The target was glutaredoxin.

Target sequence: MNEPAQARVRLYSRPGCHLCDEARVVVEGVCAELGERYDEVDIDGDPELTHRFGEEIPVTFVDGRQHDYWRVDADRLRRALAR

Starting minibinder sequence: QHYKVFLRVAKQMDKEVAINLLKELLELEKKLVKEGKAAWEIKGYLYTEAGAAASEQGVSYDDQKELGKVIKGLSVEEVKEMIEEVLRRVEAMQ

A model of the two together, with the target as the first chain:
Amino acid sequence: MNEPAQARVRLYSRPGCHLCDEARVVVEGVCAELGERYDEVDIDGDPELTHRFGEEIPVTFVDGRQHDYWRVDADRLRRALAR
Amino acid sequence: QHYKVFLRVAKQMDKEVAINLLKELLELEKKLVKEGKAAWEIKGYLYTEAGAAASEQGVSYDDQKELGKVIKGLSVEEVKEMIEEVLRRVEAMQ
């Protein structure tokens, strides 16, 4: 088993985004609570990501499926990760 | 006339809490417009604050998601008008 640990949660964001800061607090807290990991992708470095998500950030994915945009609810995220 | 979803959300909340939220959302919209925020960002903040209050009051998440879809499809001015209409209706329920 040499596959690196994969983050179940991905947060698409950009610097200076206050909504993104609020979402990160929730994602970080829930992931720490459940022993899960998240990664964060700055969309500003990628024109395709900016086109897809630039008016919806922060966008969260759980297990490769889009979970939420603009907001993250802790209880919903816990339930998604419990699957 | 997109107020019906938000009115349904507000009716699941304590009336005084809902009235205070709606007034705070109008003030937040005014502030963010004055600051020159983009339309999507203003709508995101309004939805996020409404959702946090709704979650604290036990509002169903299905109704919160439906409200988000409504807000996404409206202009900032239309969202403001919707909030004003919901406020008038909640106040009139007394």

All structures and binding effects described here were predicted by computation, and none was measured.

## Mutant 1: position 44

Serine in place of the binder's Gly44, in helix 3, improved predicted binding. The glycine had only grazed the target's Leu19 and Trp70, whereas the serine rested against Trp70, probably filling a small gap beside the ring. This mutant became the template, the design on which further substitutions were made.

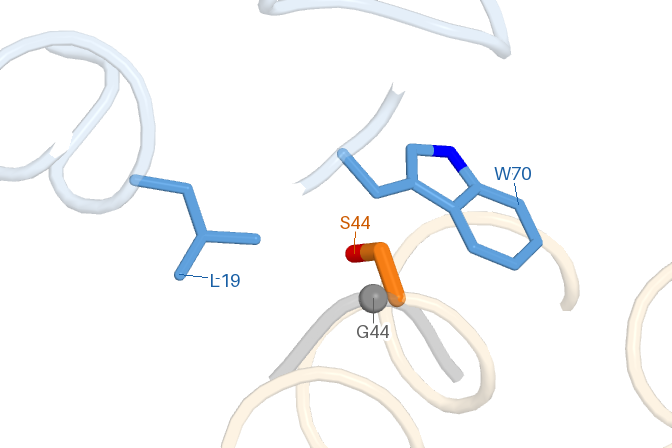
Serine in place of Gly44, with the old residue gray, the new one orange, and the target's Leu19 and Trp70 blue. Dashes in these pictures mark polar contacts in a single prediction; some don't hold up in repeat predictions, and the text doesn't count them.

## Mutant 2: positions 64, 65 and 72

Helix 4 received tyrosine in place of Gln64, glutamate in place of Lys65 and leucine in place of Lys72. Predicted binding was greatly reduced, and no reliable complex emerged. Gln64 had hydrogen-bonded to target Arg71, while Lys72 had formed a salt bridge with target Glu56 and lain against Tyr69 and Trp70. Lys65 had lacked a steady partner, making the other two likelier culprits, though none was tested alone.

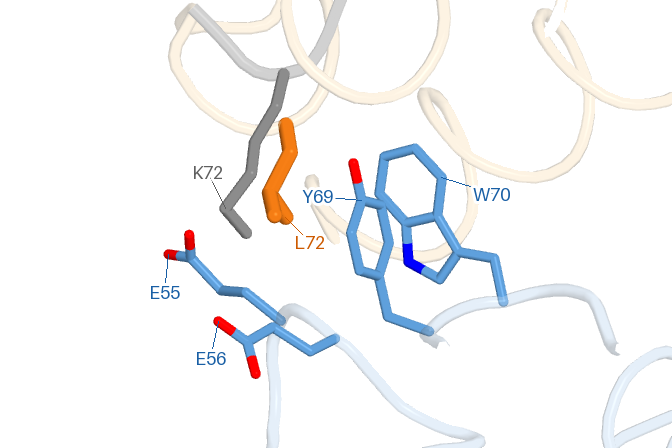
Leucine in place of Lys72, with target Glu55, Glu56, Tyr69 and Trp70.

## Mutant 3: position 51

Glutamate in place of Gly51, in the binder's helix 3, sharply reduced predicted binding and left the binding mode uncertain. The glycine backbone had hydrogen-bonded to target Arg71. An acid might seem a natural partner for arginine, but there may have been no room for its side chain.

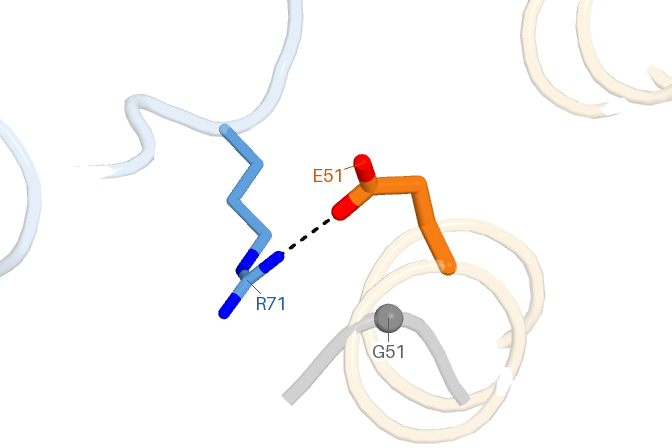
Glutamate in place of Gly51, with target Arg71.

## Mutant 4: positions 44, 45 and 61

With methionine in place of Ser44, isoleucine in place of Tyr45 and aspartate in place of Tyr61, predicted binding fell steeply, and the binder could not be placed with confidence. Ser44 had touched target Trp70, Tyr45 had covered target His18 and Leu19, and Tyr61 in helix 4 had hydrogen-bonded to target Asp68 and Arg76. Disturbing any of these could have been responsible.

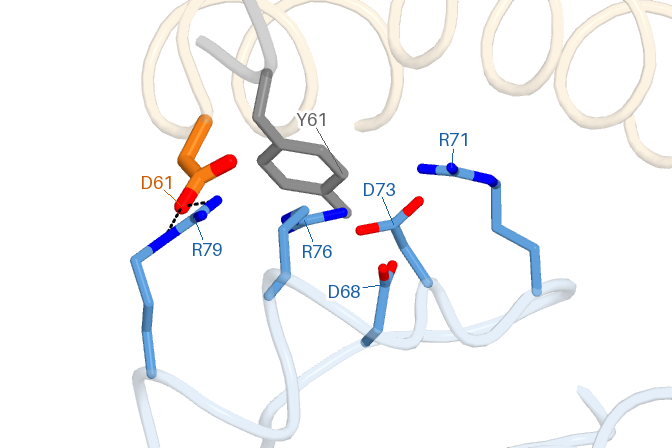
Aspartate in place of Tyr61, with target Asp68, Arg71, Asp73, Arg76 and Arg79.

## Mutant 5: position 68

Lysine in place of Gly68, in the binder's helix 4, greatly reduced predicted binding. The glycine had only brushed target Tyr69, and the mutant gave no dependable structure of the complex, so the contacts did not explain the loss.

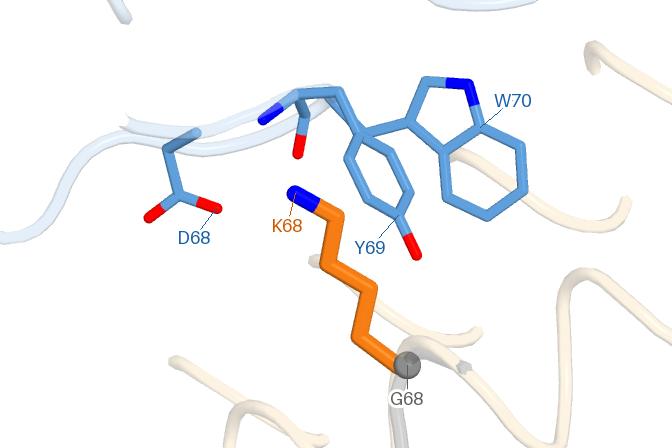
Lysine in place of Gly68, overlaid on the template's pose, with target Asp68, Tyr69 and Trp70.

## Mutant 6: position 44

Predicted binding was much reduced by tyrosine in place of the binder's Ser44, and no clear docking arrangement remained. Serine had fitted against target Trp70, in a space probably too tight for an aromatic ring.

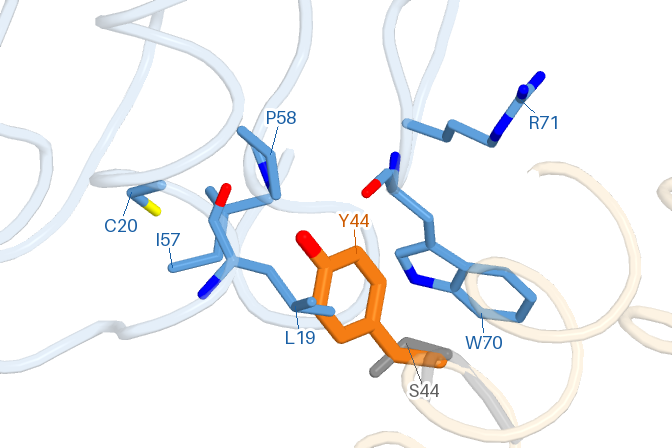
Tyrosine in place of Ser44, overlaid on the template's pose, with target residues including Leu19, Ile57 and Trp70.

## Mutant 7: positions 52, 68 and 69

The binder received lysine in place of Ala52, lysine in place of Gly68 and aspartate in place of Lys69. Predicted binding was greatly improved, and all three joined Ser44 in the template.

The old residues had made only glancing contact with the target. Now Lys52 in helix 3 formed a salt bridge with target Glu22. In helix 4, Lys68 paired with target Asp68, hydrogen-bonded to the backbone of target Tyr69 and lay along Tyr69 and Trp70, while binder Asp69 also hydrogen-bonded to Tyr69. These gains apparently outweighed the loss of binder Thr48's contacts with target Trp70 and Arg71, and of Gly51's hydrogen bond.

Lys68 had been harmful alone, so its effect evidently depended on the accompanying substitutions. Perhaps replacing the neighboring Lys69 with an acid relieved repulsion between lysines, or Lys52 supplied a necessary anchor.

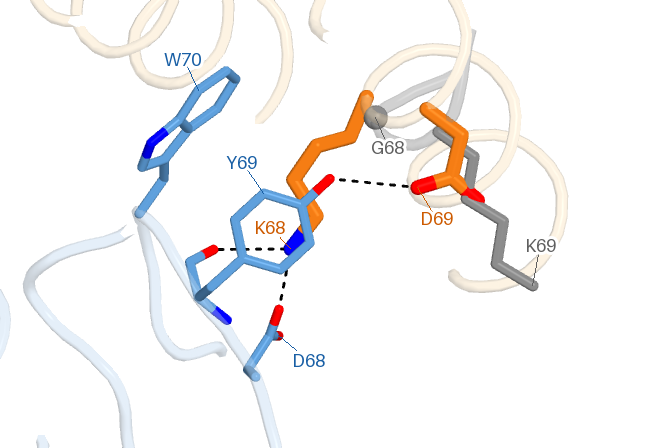
Lysine in place of Gly68 and aspartate in place of Lys69, with target Asp68, Tyr69 and Trp70.

## Mutant 8: position 45

Glutamate in place of Tyr45, in the binder's helix 3, strongly reduced predicted binding and yielded no trustworthy complex. The tyrosine had leaned on target Leu19, and a charged carboxylate was probably a poor cover for that hydrophobic side chain.

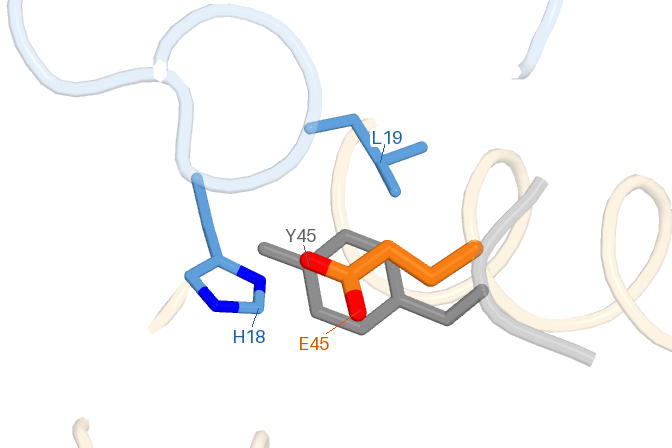
Glutamate in place of Tyr45, with target His18 and Leu19.

## Mutant 9: position 51

With leucine in place of Gly51, predicted binding dropped sharply and the binder's placement became uncertain. In this template the glycine only skimmed target Arg71, so a lost hydrogen bond could not be the explanation. The similar results with glutamate and leucine suggested a lack of space.

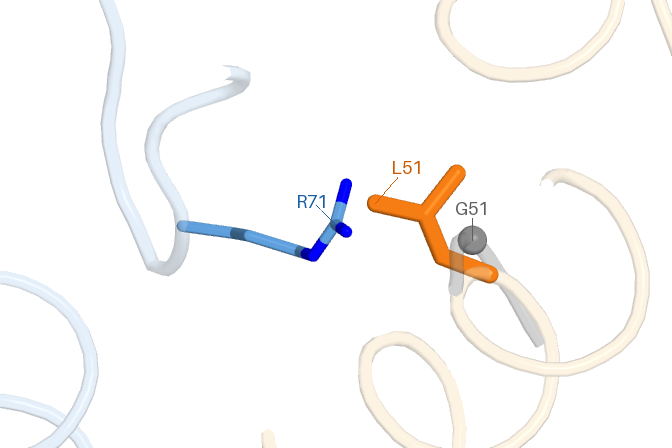
Leucine in place of Gly51, with target Arg71.

## Mutant 10: positions 40, 68 and 72

This mutant combined glutamine in place of Trp40, valine in place of Lys68 and glutamate in place of Lys72. Predicted binding was severely reduced, with no convincing bound structure. Trp40 in helix 3 had rested on target Glu55 and Ile57, and the lysines had paired with target Asp68 and Glu56. Neither replacement could keep those salt bridges, and Glu72 may have repelled Glu56, but the individual effects could not be separated.

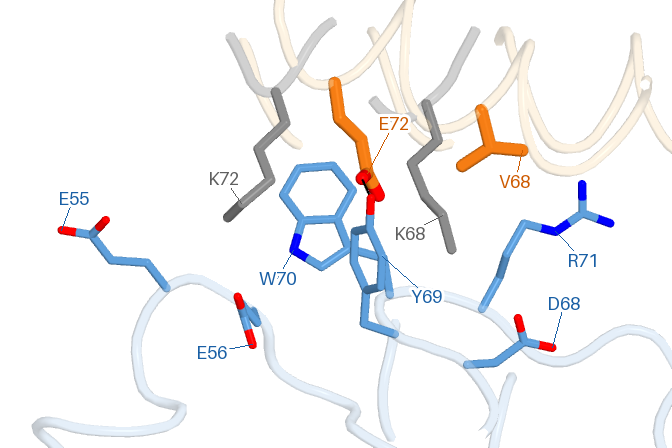
Valine in place of Lys68 and glutamate in place of Lys72, with target residues including Glu56, Asp68, Tyr69 and Trp70.

## Mutant 11: positions 45, 68 and 69

Threonine in place of Tyr45, phenylalanine in place of Lys68 and valine in place of Asp69 together caused a large reduction in predicted binding. Phe68 still lay against target Tyr69 and Trp70 but lacked lysine's salt bridge and hydrogen bond. Val69 found no steady partner, and Thr45 hardly reached target Leu19. Elsewhere, binder Lys72 came off target Trp70, and binder Lys65 sat near the like-charged target Arg76. The damage may have been shared among these changes.

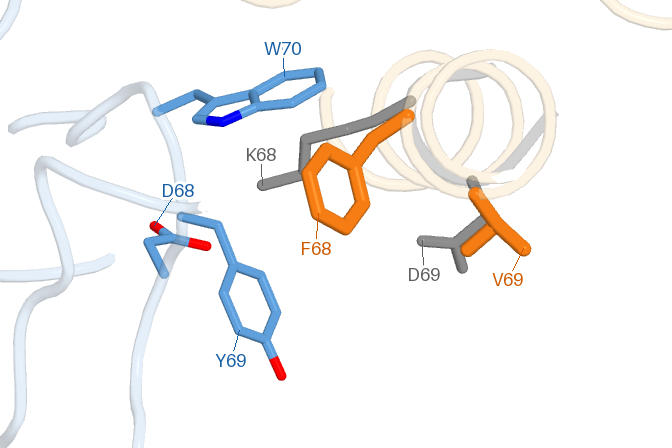
Phenylalanine in place of Lys68 and valine in place of Asp69, with target Asp68, Tyr69 and Trp70.

## Mutant 12: position 55

Glutamate in place of Ser55, in the binder's helix 3, reduced predicted binding. Serine had hydrogen-bonded to target Asp73. Glutamate gained a salt bridge with target Arg71 but brought its negative charge close to Asp73, which apparently made the exchange unfavorable.

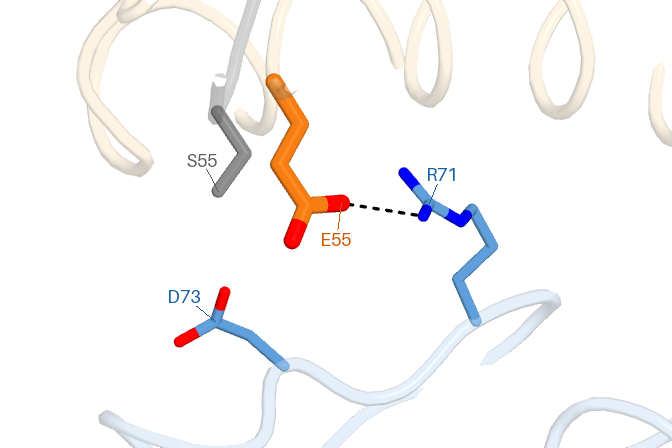
Glutamate in place of Ser55, with target Arg71 and Asp73.

## Mutant 13: position 55

Lysine in place of the binder's Ser55 improved predicted binding. Where serine had offered a hydrogen bond, lysine stretched along target Asp73 and formed salt bridges with it and Asp75. Together with the glutamate result, this suggested that the target's acids mattered more here than its Arg71. Lys55 was kept in the template.

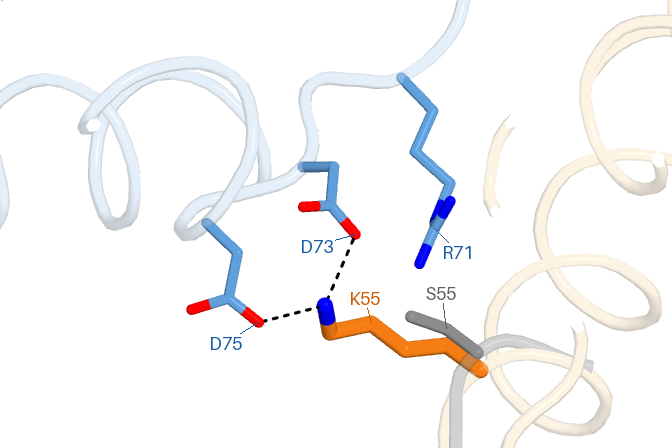
Lysine in place of Ser55, with target Arg71, Asp73 and Asp75.

## Mutant 14: position 40

Asparagine in place of the binder's Trp40 greatly reduced predicted binding, leaving no well-defined complex. A short polar side chain probably could not replace the broad indole surface against target Glu55 and Ile57. Unlike mutant 10, this isolated the tryptophan's importance.

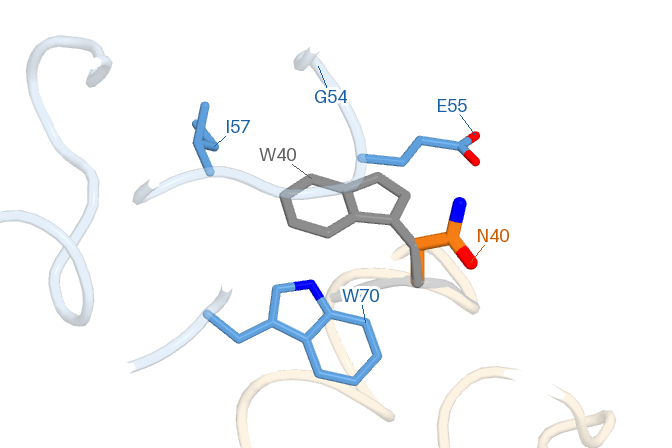
Asparagine in place of Trp40, overlaid on the template's pose, with target Gly54, Glu55, Ile57 and Trp70.

## Mutant 15: positions 55, 56 and 68

The binder received serine in place of Lys55, alanine in place of Glu56 and glycine in place of Lys68, and predicted binding was reduced. The salt bridges to target Asp68, Asp73 and Asp75 disappeared, as did binder Tyr61's hydrogen bond to target Arg76. Position 56 had no steady contact before or after. New contacts, including hydrogen bonds from the backbone of binder Gly68 and Asp69 to target Tyr69, may have softened the loss.

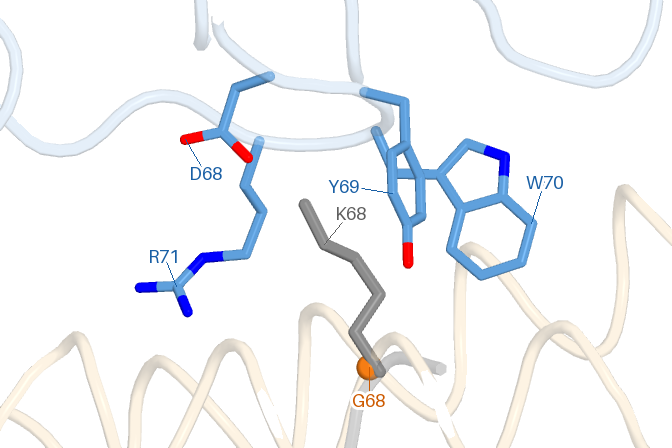
Glycine in place of Lys68, with target Asp68, Tyr69, Trp70 and Arg71.

## Mutant 16: position 52

With asparagine in place of Lys52, predicted binding was much reduced and the binder had no reliable orientation. Shorter and uncharged, asparagine could not keep the salt bridge with target Glu22, which suggested that this pair was an important anchor.

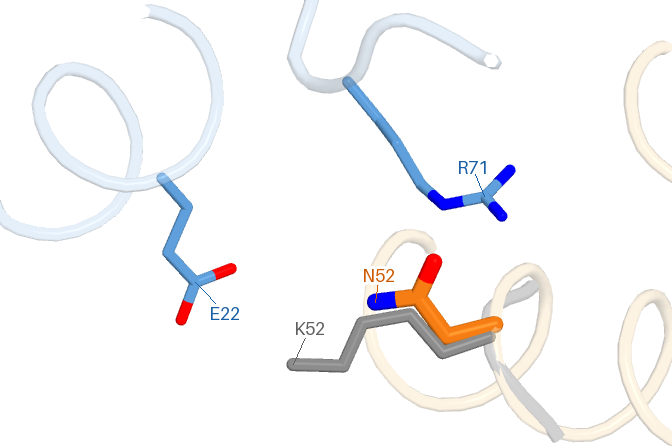
Asparagine in place of Lys52, overlaid on the template's pose, with target Glu22 and Arg71.

## Mutant 17: position 44

Tryptophan in place of the binder's Ser44 sharply reduced predicted binding and gave no credible complex. Like tyrosine, it was probably too bulky for the space serine had occupied beside target Trp70.

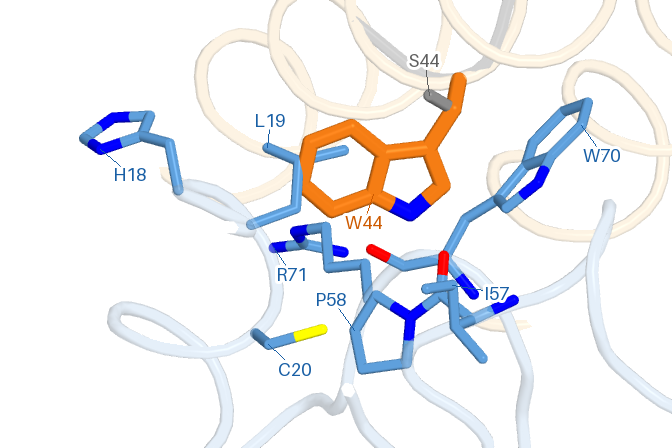
Tryptophan in place of Ser44, overlaid on the template's pose, with target residues including Leu19, Ile57 and Trp70.

## The resulting design

Mutant 13 was the best overall, with predicted binding greatly improved over the start. It carried Ser44, Lys52, Lys55, Lys68 and Asp69.

Final sequence: QHYKVFLRVAKQMDKEVAINLLKELLELEKKLVKEGKAAWEIKSYLYTEAGKAAKEQGVSYDDQKELKDVIKGLSVEEVKEMIEEVLRRVEAMQ

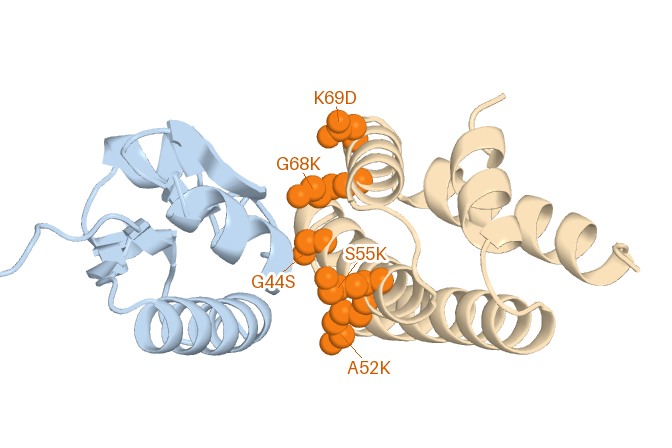
The final complex, with the target pale blue, the binder pale orange and side chains that differ from the start as orange spheres.

The predictions favored a binder that surrounded the target's Tyr69, Trp70 and Arg71 with helices 3 and 4. Binder Lys43, Ser44, Tyr47, Lys68 and Lys72 all met Trp70, while Tyr61, Gln64 and Asp69 supplied hydrogen bonds nearby. Large aromatics were preferred to the polar replacements tried at binder position 40, against target Glu55 and Ile57, and position 45, against target Leu19.

They also favored lysines facing the target's acids: binder position 52 with Glu22, 55 with Asp73 and Asp75, 68 with Asp68, and 72 with Glu56. Single substitutions supported 52 and 55 directly, whereas Lys72 was never changed alone and Lys68 was favored only alongside Lys52 and Asp69. The predictions argued against bulky replacements for the binder's Ser44 or Gly51, acids at 45 or 55, and giving up the positive charge at 52.